# Fitting a minibinder to a bacterial four-helix bundle

The binder covers a largely helical surface of its target, a bacterial four-helix bundle protein. Nonpolar side chains occupy the middle of this surface, with two tryptophans toward one end and polar residues along the edges.

Target sequence: MYKLYWNQHQHLPKAFRFTTGEQILNELTKCIRYSVQANLYGKSPEGILRALDLLLELSALLETVQSLLMLAWELKFLPHGALVTLTEQLGHVSRQATGWRKWFQGKALEVNLPVSSPSGCA

Starting binder, 87 residues: SKRAEKLAEKAEELLEKFLKENGEDVEVEAEAEEDDDGNIVMTFGSDDDGDLAMQALFLLGMLLPPDFTEESLKEALKEVAEILKNV

Backbone model:
Amino acid sequence: MYKLYWNQHQHLPKAFRFTTGEQILNELTKCIRYSVQANLYGKSPEGILRALDLLLELSALLETVQSLLMLAWELKFLPHGALVTLTEQLGHVSRQATGWRKWFQGKALEVNLPVSSPSGCA
Amino acid sequence: SKRAEKLAEKAEELLEKFLKENGEDVEVEAEAEEDDDGNIVMTFGSDDDGDLAMQALFLLGMLLPPDFTEESLKEALKEVAEILKNV
Repeated sequence: MYKLYWNQHQHLPKAFRFTTGEQILNELTKCIRYSVQANLYGKSPEGILRALDLLLELSALLETVQSLLMLAWELKFLPHGALVTLTEQLGHVSRQATGWRKWFQGKALEVNLPVSSPSGCA
Repeated sequence: SKRAEKLAEKAEELLEKFLKENGEDVEVEAEAEEDDDGNIVMTFGSDDDGDLAMQALFLLGMLLPPDFTEESLKEALKEVAEILKNV
């Protein structure tokens, strides 16, 4: 996702690249940071609930990236084909984050911790 | 396509080797789909509940290059390993 976006980032108009483009990079960097923090907190039973909250926030960051990519396309700065490719990879990464969060939900139930997120998937 | 399937099989091998070297013996499933423009989109899954596996798969998805080759996959896994070391 990050490198796919970086390939397009270099083609954005300068004024947009240094504002919204940098925000997209910052949000993607936060996704990486939150994944690292979720792993660290998830190593102990005491940290599992915080790991779940971090992965929920990570999913929200990915939704923000989607919205900013849509904005770039609406402003004619991102080609339609590039939006499609980036949206597809973003979808795959989002599904991986959801699967990882469900794994922590299962682990939290294994150690009898209260899970804060609504479970629509049994 | 056969190119996408071969890349997915190679990705599984490299990921399983990486995870085994880092203490997780898990099976990795990779699926590659070629879109209408000829781009390869790759997704990863694991049959085990290993935390390192889930993080590595997520980070690999974040760091996959637009030109998906065996060499670029190896480079992306090296970057994933650097991130995991610096935690």

All structures and outcomes here are predictions, and none has been tested by experiment. Each step makes one change to the template, the best design so far, and is judged against it.

## The start of helix 2 and an outer loop

Step 1. Binder Asp51, in helix 2, hydrogen-bonds to target Asn39 and rests against Trp103. What does Asp51 to Asn do?

Result: The calculation favors it, and Asn51 enters the template. It hydrogen-bonds to target Trp100 and the Asn39 backbone, and packs against Asn39, Trp103 and Phe104. A neutral amide can both donate and accept hydrogen bonds, and probably tolerates aromatic surroundings better than a charge.

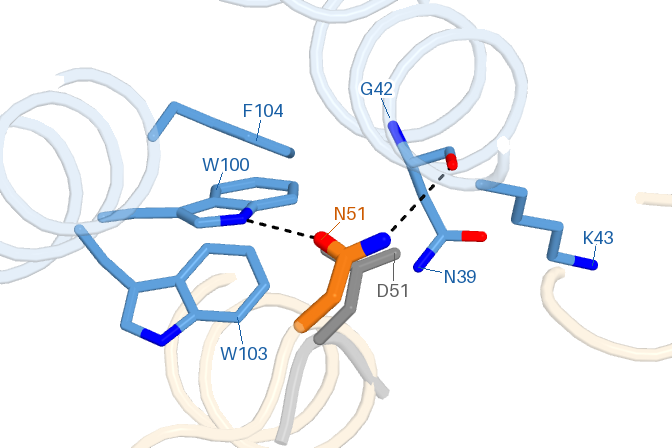
Binder Asp51 (old side chain, gray) to Asn (new, orange), with target residues in blue, including Asn39, Trp100 and Trp103. Only one of the repeated predictions is pictured each time, with dashes for its possible hydrogen bonds; some don't hold up in repeat predictions, and the text doesn't count them.

Step 2. Binder Asp37 lies in a loop with no steady target contact. How does Asp37 to Leu fare?

Result: Predicted affinity is about the same, so Asp37 stays. Leucine reaches target Gly81, apparently too small a contact to matter.

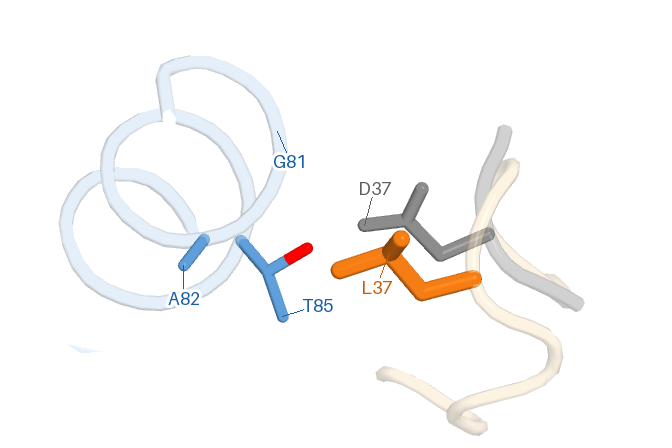
Binder Asp37 to Leu, near target Gly81, Ala82 and Thr85.

## Along helix 2

Step 3. Binder Leu63 only grazes target Met1, Lys3 and Ile32. What follows from Leu63 to Phe?

Result: The calculation has no real preference, and Leu63 remains. The ring meets target Ile32, but this position seems peripheral.

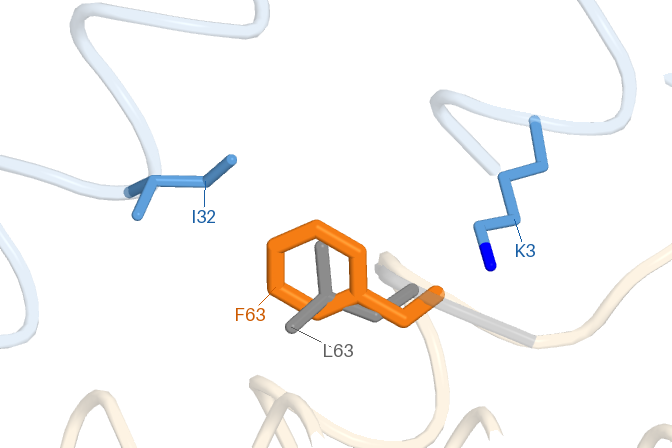
Binder Leu63 to Phe, beside target Lys3 and Ile32.

Step 4. The backbone of binder Gly61 hydrogen-bonds to target Met1 and Gln89. What about Gly61 to Tyr?

Result: Little difference is predicted, and the template keeps glycine. Tyrosine preserves both bonds and packs on target His92, Val93 and Gln96. Binder Leu57 and Phe58 also gain contacts while Thr43 and Met62 lose some, so the effects may cancel.

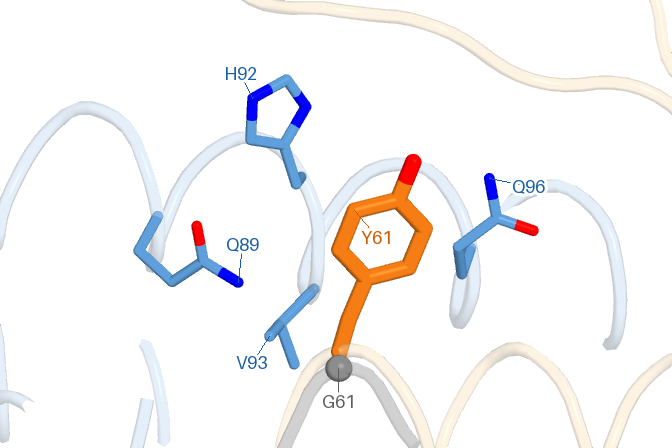
Binder Gly61 to Tyr, with target Gln89, His92, Val93 and Gln96.

Step 5. Binder Met54 lies against target Trp100 and Trp103. How is Met54 to Val judged?

Result: It is expected to reduce affinity and is dropped. The complex cannot be modelled reliably, leaving the new contacts unknown. Short, branched valine may fit the tryptophans less well than flexible methionine.

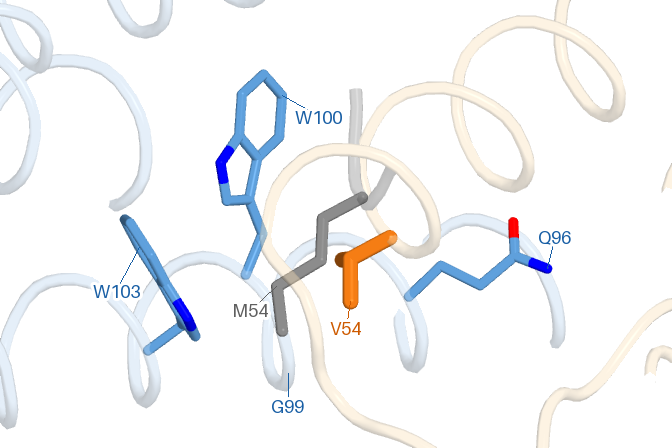
Binder Met54 to Val, near target Trp100 and Trp103.

Step 6. Binder Phe58 sits among target Cys31, Ser35, Leu58, Val93 and Ala97. What is the effect of Phe58 to His?

Result: The calculation strongly disfavors it, so Phe58 stays. No dependable binding arrangement emerges. A smaller, polar ring is presumably a poor filling for this mostly nonpolar pocket.

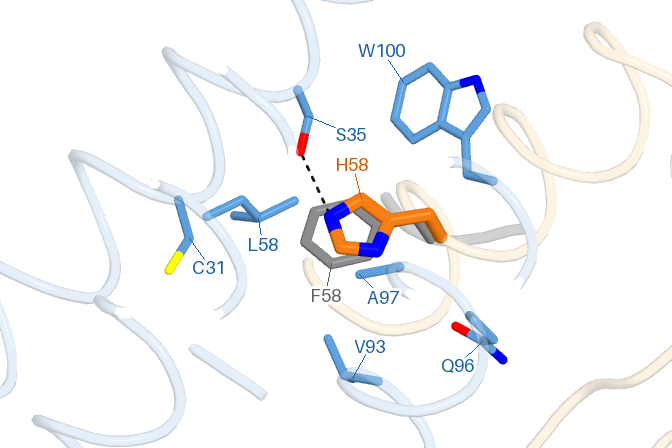
Binder Phe58 to His, amid target Cys31, Leu58, Val93 and Ala97.

Step 7. Binder Met62 packs on target Met1, Leu28, Ile32 and Val93, and forms backbone hydrogen bonds with Met1 and Tyr2. Where does Met62 to His lead?

Result: Affinity is expected to fall, and methionine is retained. The binder's placement is again uncertain, but a rigid, polar ring probably suits these greasy neighbors poorly.

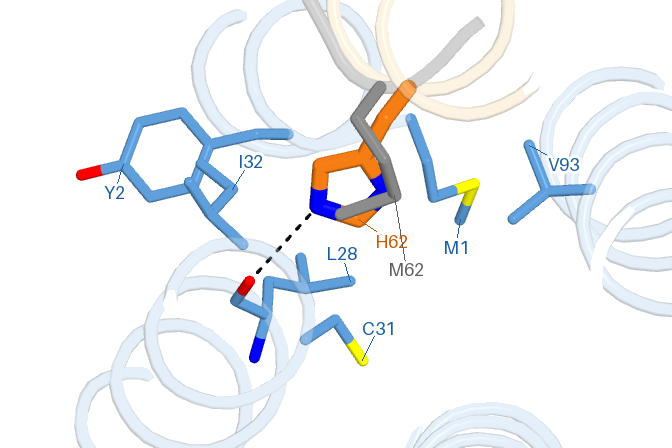
Binder Met62 to His, with target Met1, Leu28, Ile32 and Val93.

## Around the target's tryptophans

Step 8. Binder Gly50, in the loop before helix 2, just brushes target Trp103. What does Gly50 to Val bring?

Result: The prediction hardly moves, and Gly50 stays. Valine finds no steady partner. Binder Phe44 gains a backbone hydrogen bond to target His92 while binder Asn51 loses its hold on target Asn39, perhaps an even trade.

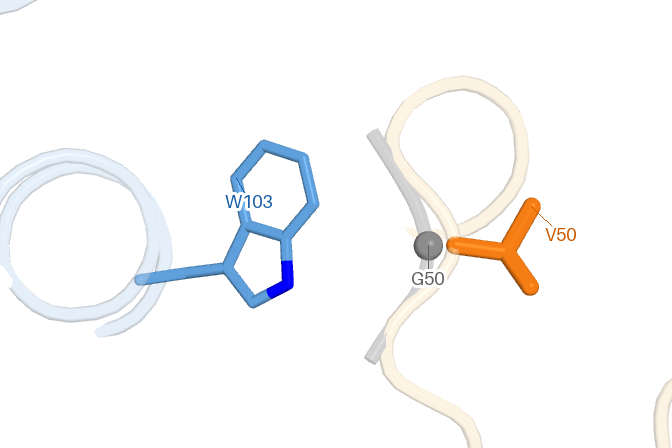
Binder Gly50 to Val, near target Trp103.

Step 9. Binder Met54 still contacts target Trp100 and Trp103. How does Met54 to Ile compare?

Result: Disfavored by the calculation, the change is set aside. Isoleucine touches both tryptophans, so the contacts alone do not explain this. Like valine, it branches next to the backbone, which may compromise the fit.

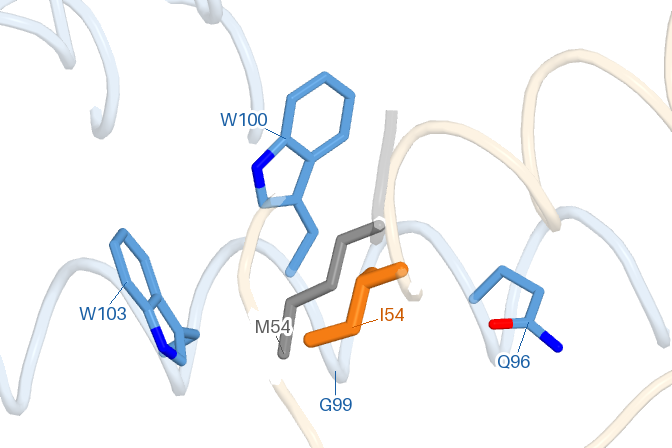
Binder Met54 to Ile, beside target Trp100 and Trp103.

Step 10. Binder Asn51 hydrogen-bonds to target Trp100 and the Asn39 backbone, beside Trp103 and Phe104. What happens with Asn51 to Phe?

Result: Reduced affinity is expected, so Asn51 stays. Phenylalanine still packs on target Asn39, Trp103 and Phe104 but makes neither hydrogen bond, the likely cost.

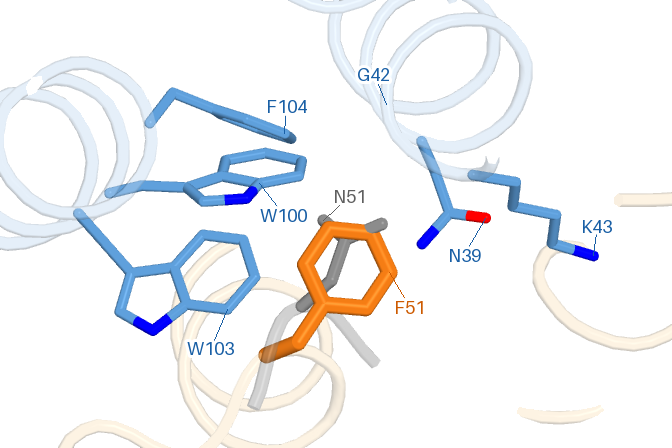
Binder Asn51 to Phe, with target Asn39, Trp100, Trp103 and Phe104.

## The strands and their neighboring loops

Step 11. Binder Asp37 still has no consistent partner on the target. What does Asp37 to His do?

Result: The calculation is essentially indifferent, and Asp37 remains. Like leucine, histidine touches target Gly81, which seems to offer little.

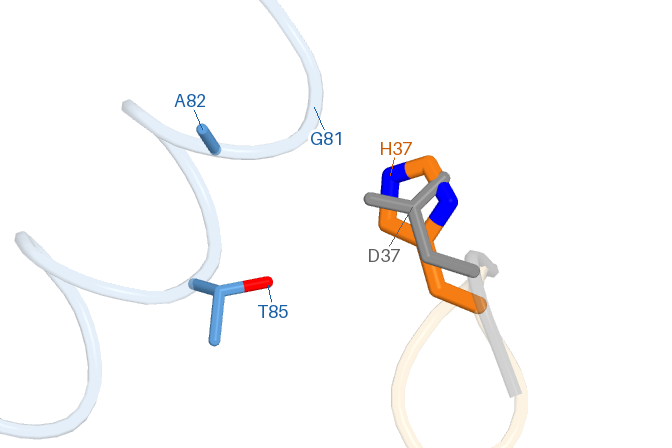
Binder Asp37 to His, near target Gly81, Ala82 and Thr85.

Step 12. Binder Thr43, in strand 2, leans on target His92. How does Thr43 to Gly fare?

Result: It is expected to enhance affinity greatly, and Gly43 joins the template. Glycine scarcely touches target His92 and Gln96, but binder Val41 now packs on target Thr85 and Gln89, and the backbone of binder Met42 hydrogen-bonds to Gln89. Binder Met54 loses contact with target Trp103. Removing the side chain probably lets the strand settle closer to the target helix.

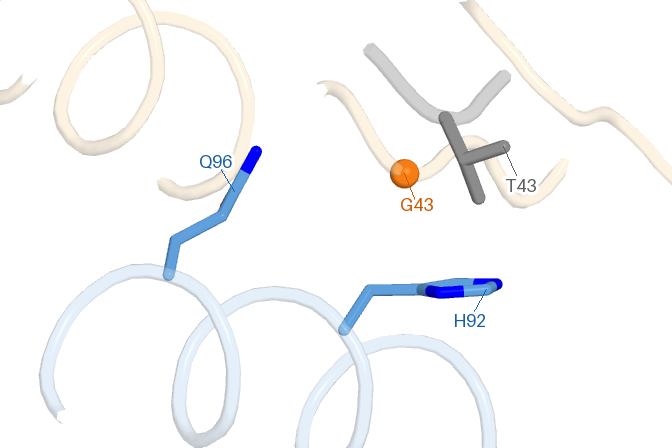
Binder Thr43 to Gly, facing target His92 and Gln96.

Step 13. Binder Asn51 retains its hydrogen bonds to target Trp100 and the Asn39 backbone. What comes of Asn51 to Arg?

Result: The calculation disfavors it, leaving the template as it is. Arginine hydrogen-bonds to target Asn39 and packs on Lys43 and Trp103, while contacts shift at binder Met54 and Leu57. Losing asparagine's two bonds and placing a positive charge near lysine may both hurt.

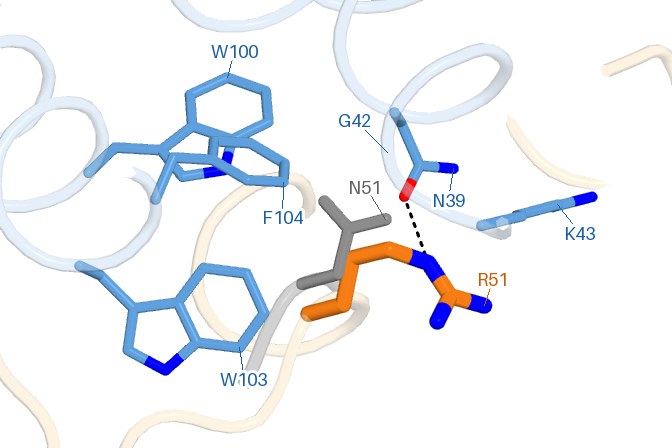
Binder Asn51 to Arg, with target Asn39, Lys43, Trp100 and Trp103.

Step 14. The binder's own Asn39, in strand 2, makes only glancing contact with target Leu4 and Thr85. What follows from Asn39 to Pro?

Result: A large reduction in affinity is expected, and the change is discarded. Proline meets target His92, while binder Asp35 and Val41 both lose target Thr85. Binder Glu33 leaves the like-charged target Glu88, evidently without compensating. Proline's constrained backbone and missing amide hydrogen may distort the strand.

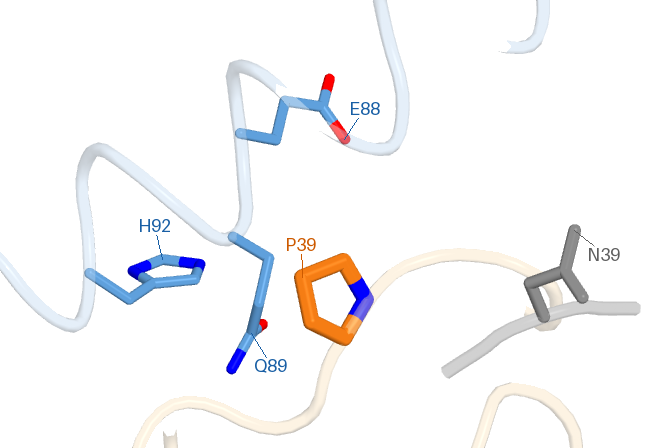
Binder Asn39 to Pro, with the old binder laid onto the new pose, near target Glu88, Gln89 and His92.

Step 15. Binder Asp49, in a loop, packs on target Trp103 and hydrogen-bonds to it through the backbone. How is Asp49 to Gly judged?

Result: This change is favored by the calculation and carried forward. The backbone bond survives without the packing, and binder Glu33 gains a hydrogen bond to target His92. Added flexibility, or removing a charge beside the aromatic ring, may help.

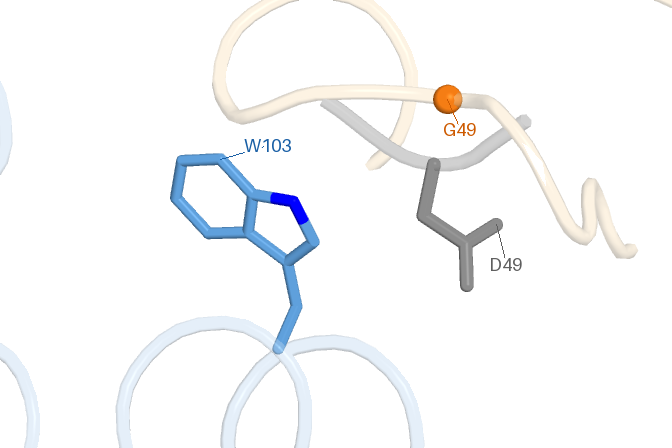
Binder Asp49 to Gly, beside target Trp103.

## The face of helix 2

Step 16. With Gly49 nearby, binder Asn51 still bonds to target Trp100 and the Asn39 backbone. How does Asn51 to Arg fare in this template?

Result: It is again expected to reduce affinity, and Asn51 stays. Arginine bonds to target Asn39 and packs on Asn39, Lys43, Trp103 and Phe104, which apparently cannot replace the amide's pair of bonds.

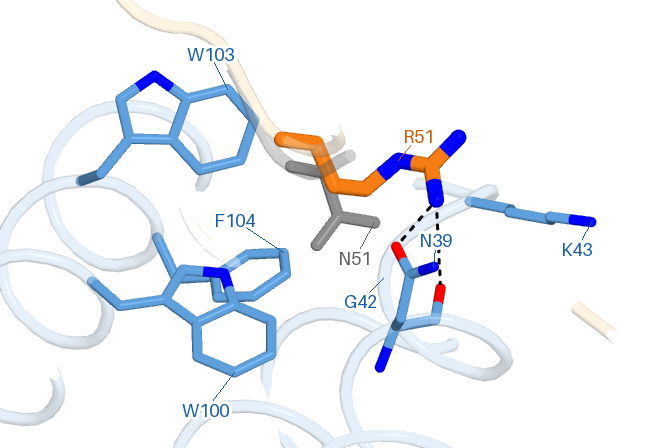
Binder Asn51 to Arg, with target Asn39, Lys43, Trp103 and Phe104.

Step 17. Binder Phe58 contacts target Cys31, Ser35, Leu58, Val93, Ala97 and Trp100. What does Phe58 to Ile do?

Result: It is heavily disfavored by the calculation, so Phe58 remains. Isoleucine reaches only target Gln96, Ala97 and Trp100. Binder Met62 picks up target Cys31, but binder Gln55 loses its bond to the target Ser35 backbone. Together with histidine, this suggests the pocket needs both size and nonpolar character.

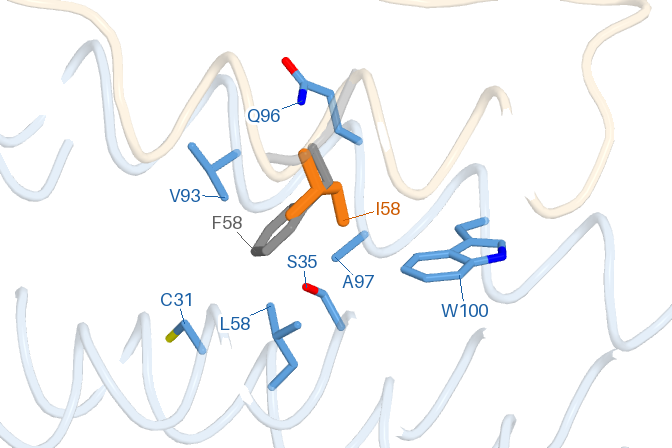
Binder Phe58 to Ile, with target Cys31, Gln96, Ala97 and Trp100.

## What this target wants

The best design combines Asp51 to Asn, Thr43 to Gly and Asp49 to Gly. The calculation strongly favors it over the start and models its interface confidently.

Final binder: SKRAEKLAEKAEELLEKFLKENGEDVEVEAEAEEDDDGNIVMGFGSDDGGNLAMQALFLLGMLLPPDFTEESLKEALKEVAEILKNV

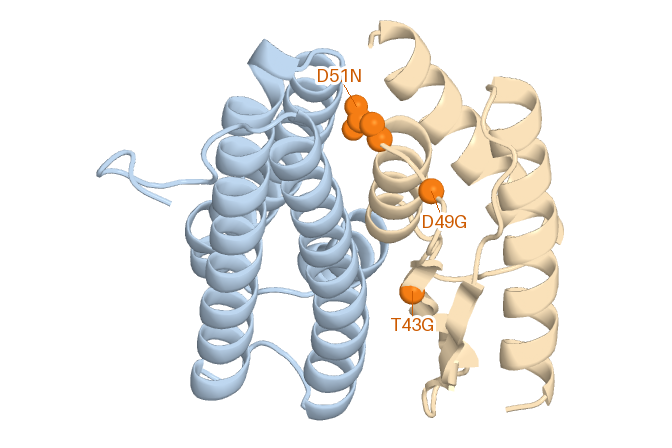
The final complex, target pale blue and binder pale orange, with side chains that differ from the start as orange spheres.

The predictions favor an interface built on binder helix 2: a large nonpolar ring at 58 for the pocket around target Val93 and Ala97, and flexible methionines at 54 and 62, facing target Trp100 and Leu28 respectively. Binder position 51 does best with a small neutral amide that bonds to target Asn39 and Trp100. Glycine is preferred at binder 43, where it seems to let strand 2 approach target Thr85 and Gln89, and at 49 beside target Trp103.

They argue against histidine at binder 58 or 62, isoleucine at 58, valine or isoleucine at 54, phenylalanine or arginine at 51, and proline at 39. The replacements tried at 37, 50, 61 and 63 bring no predicted benefit, even when they add contacts.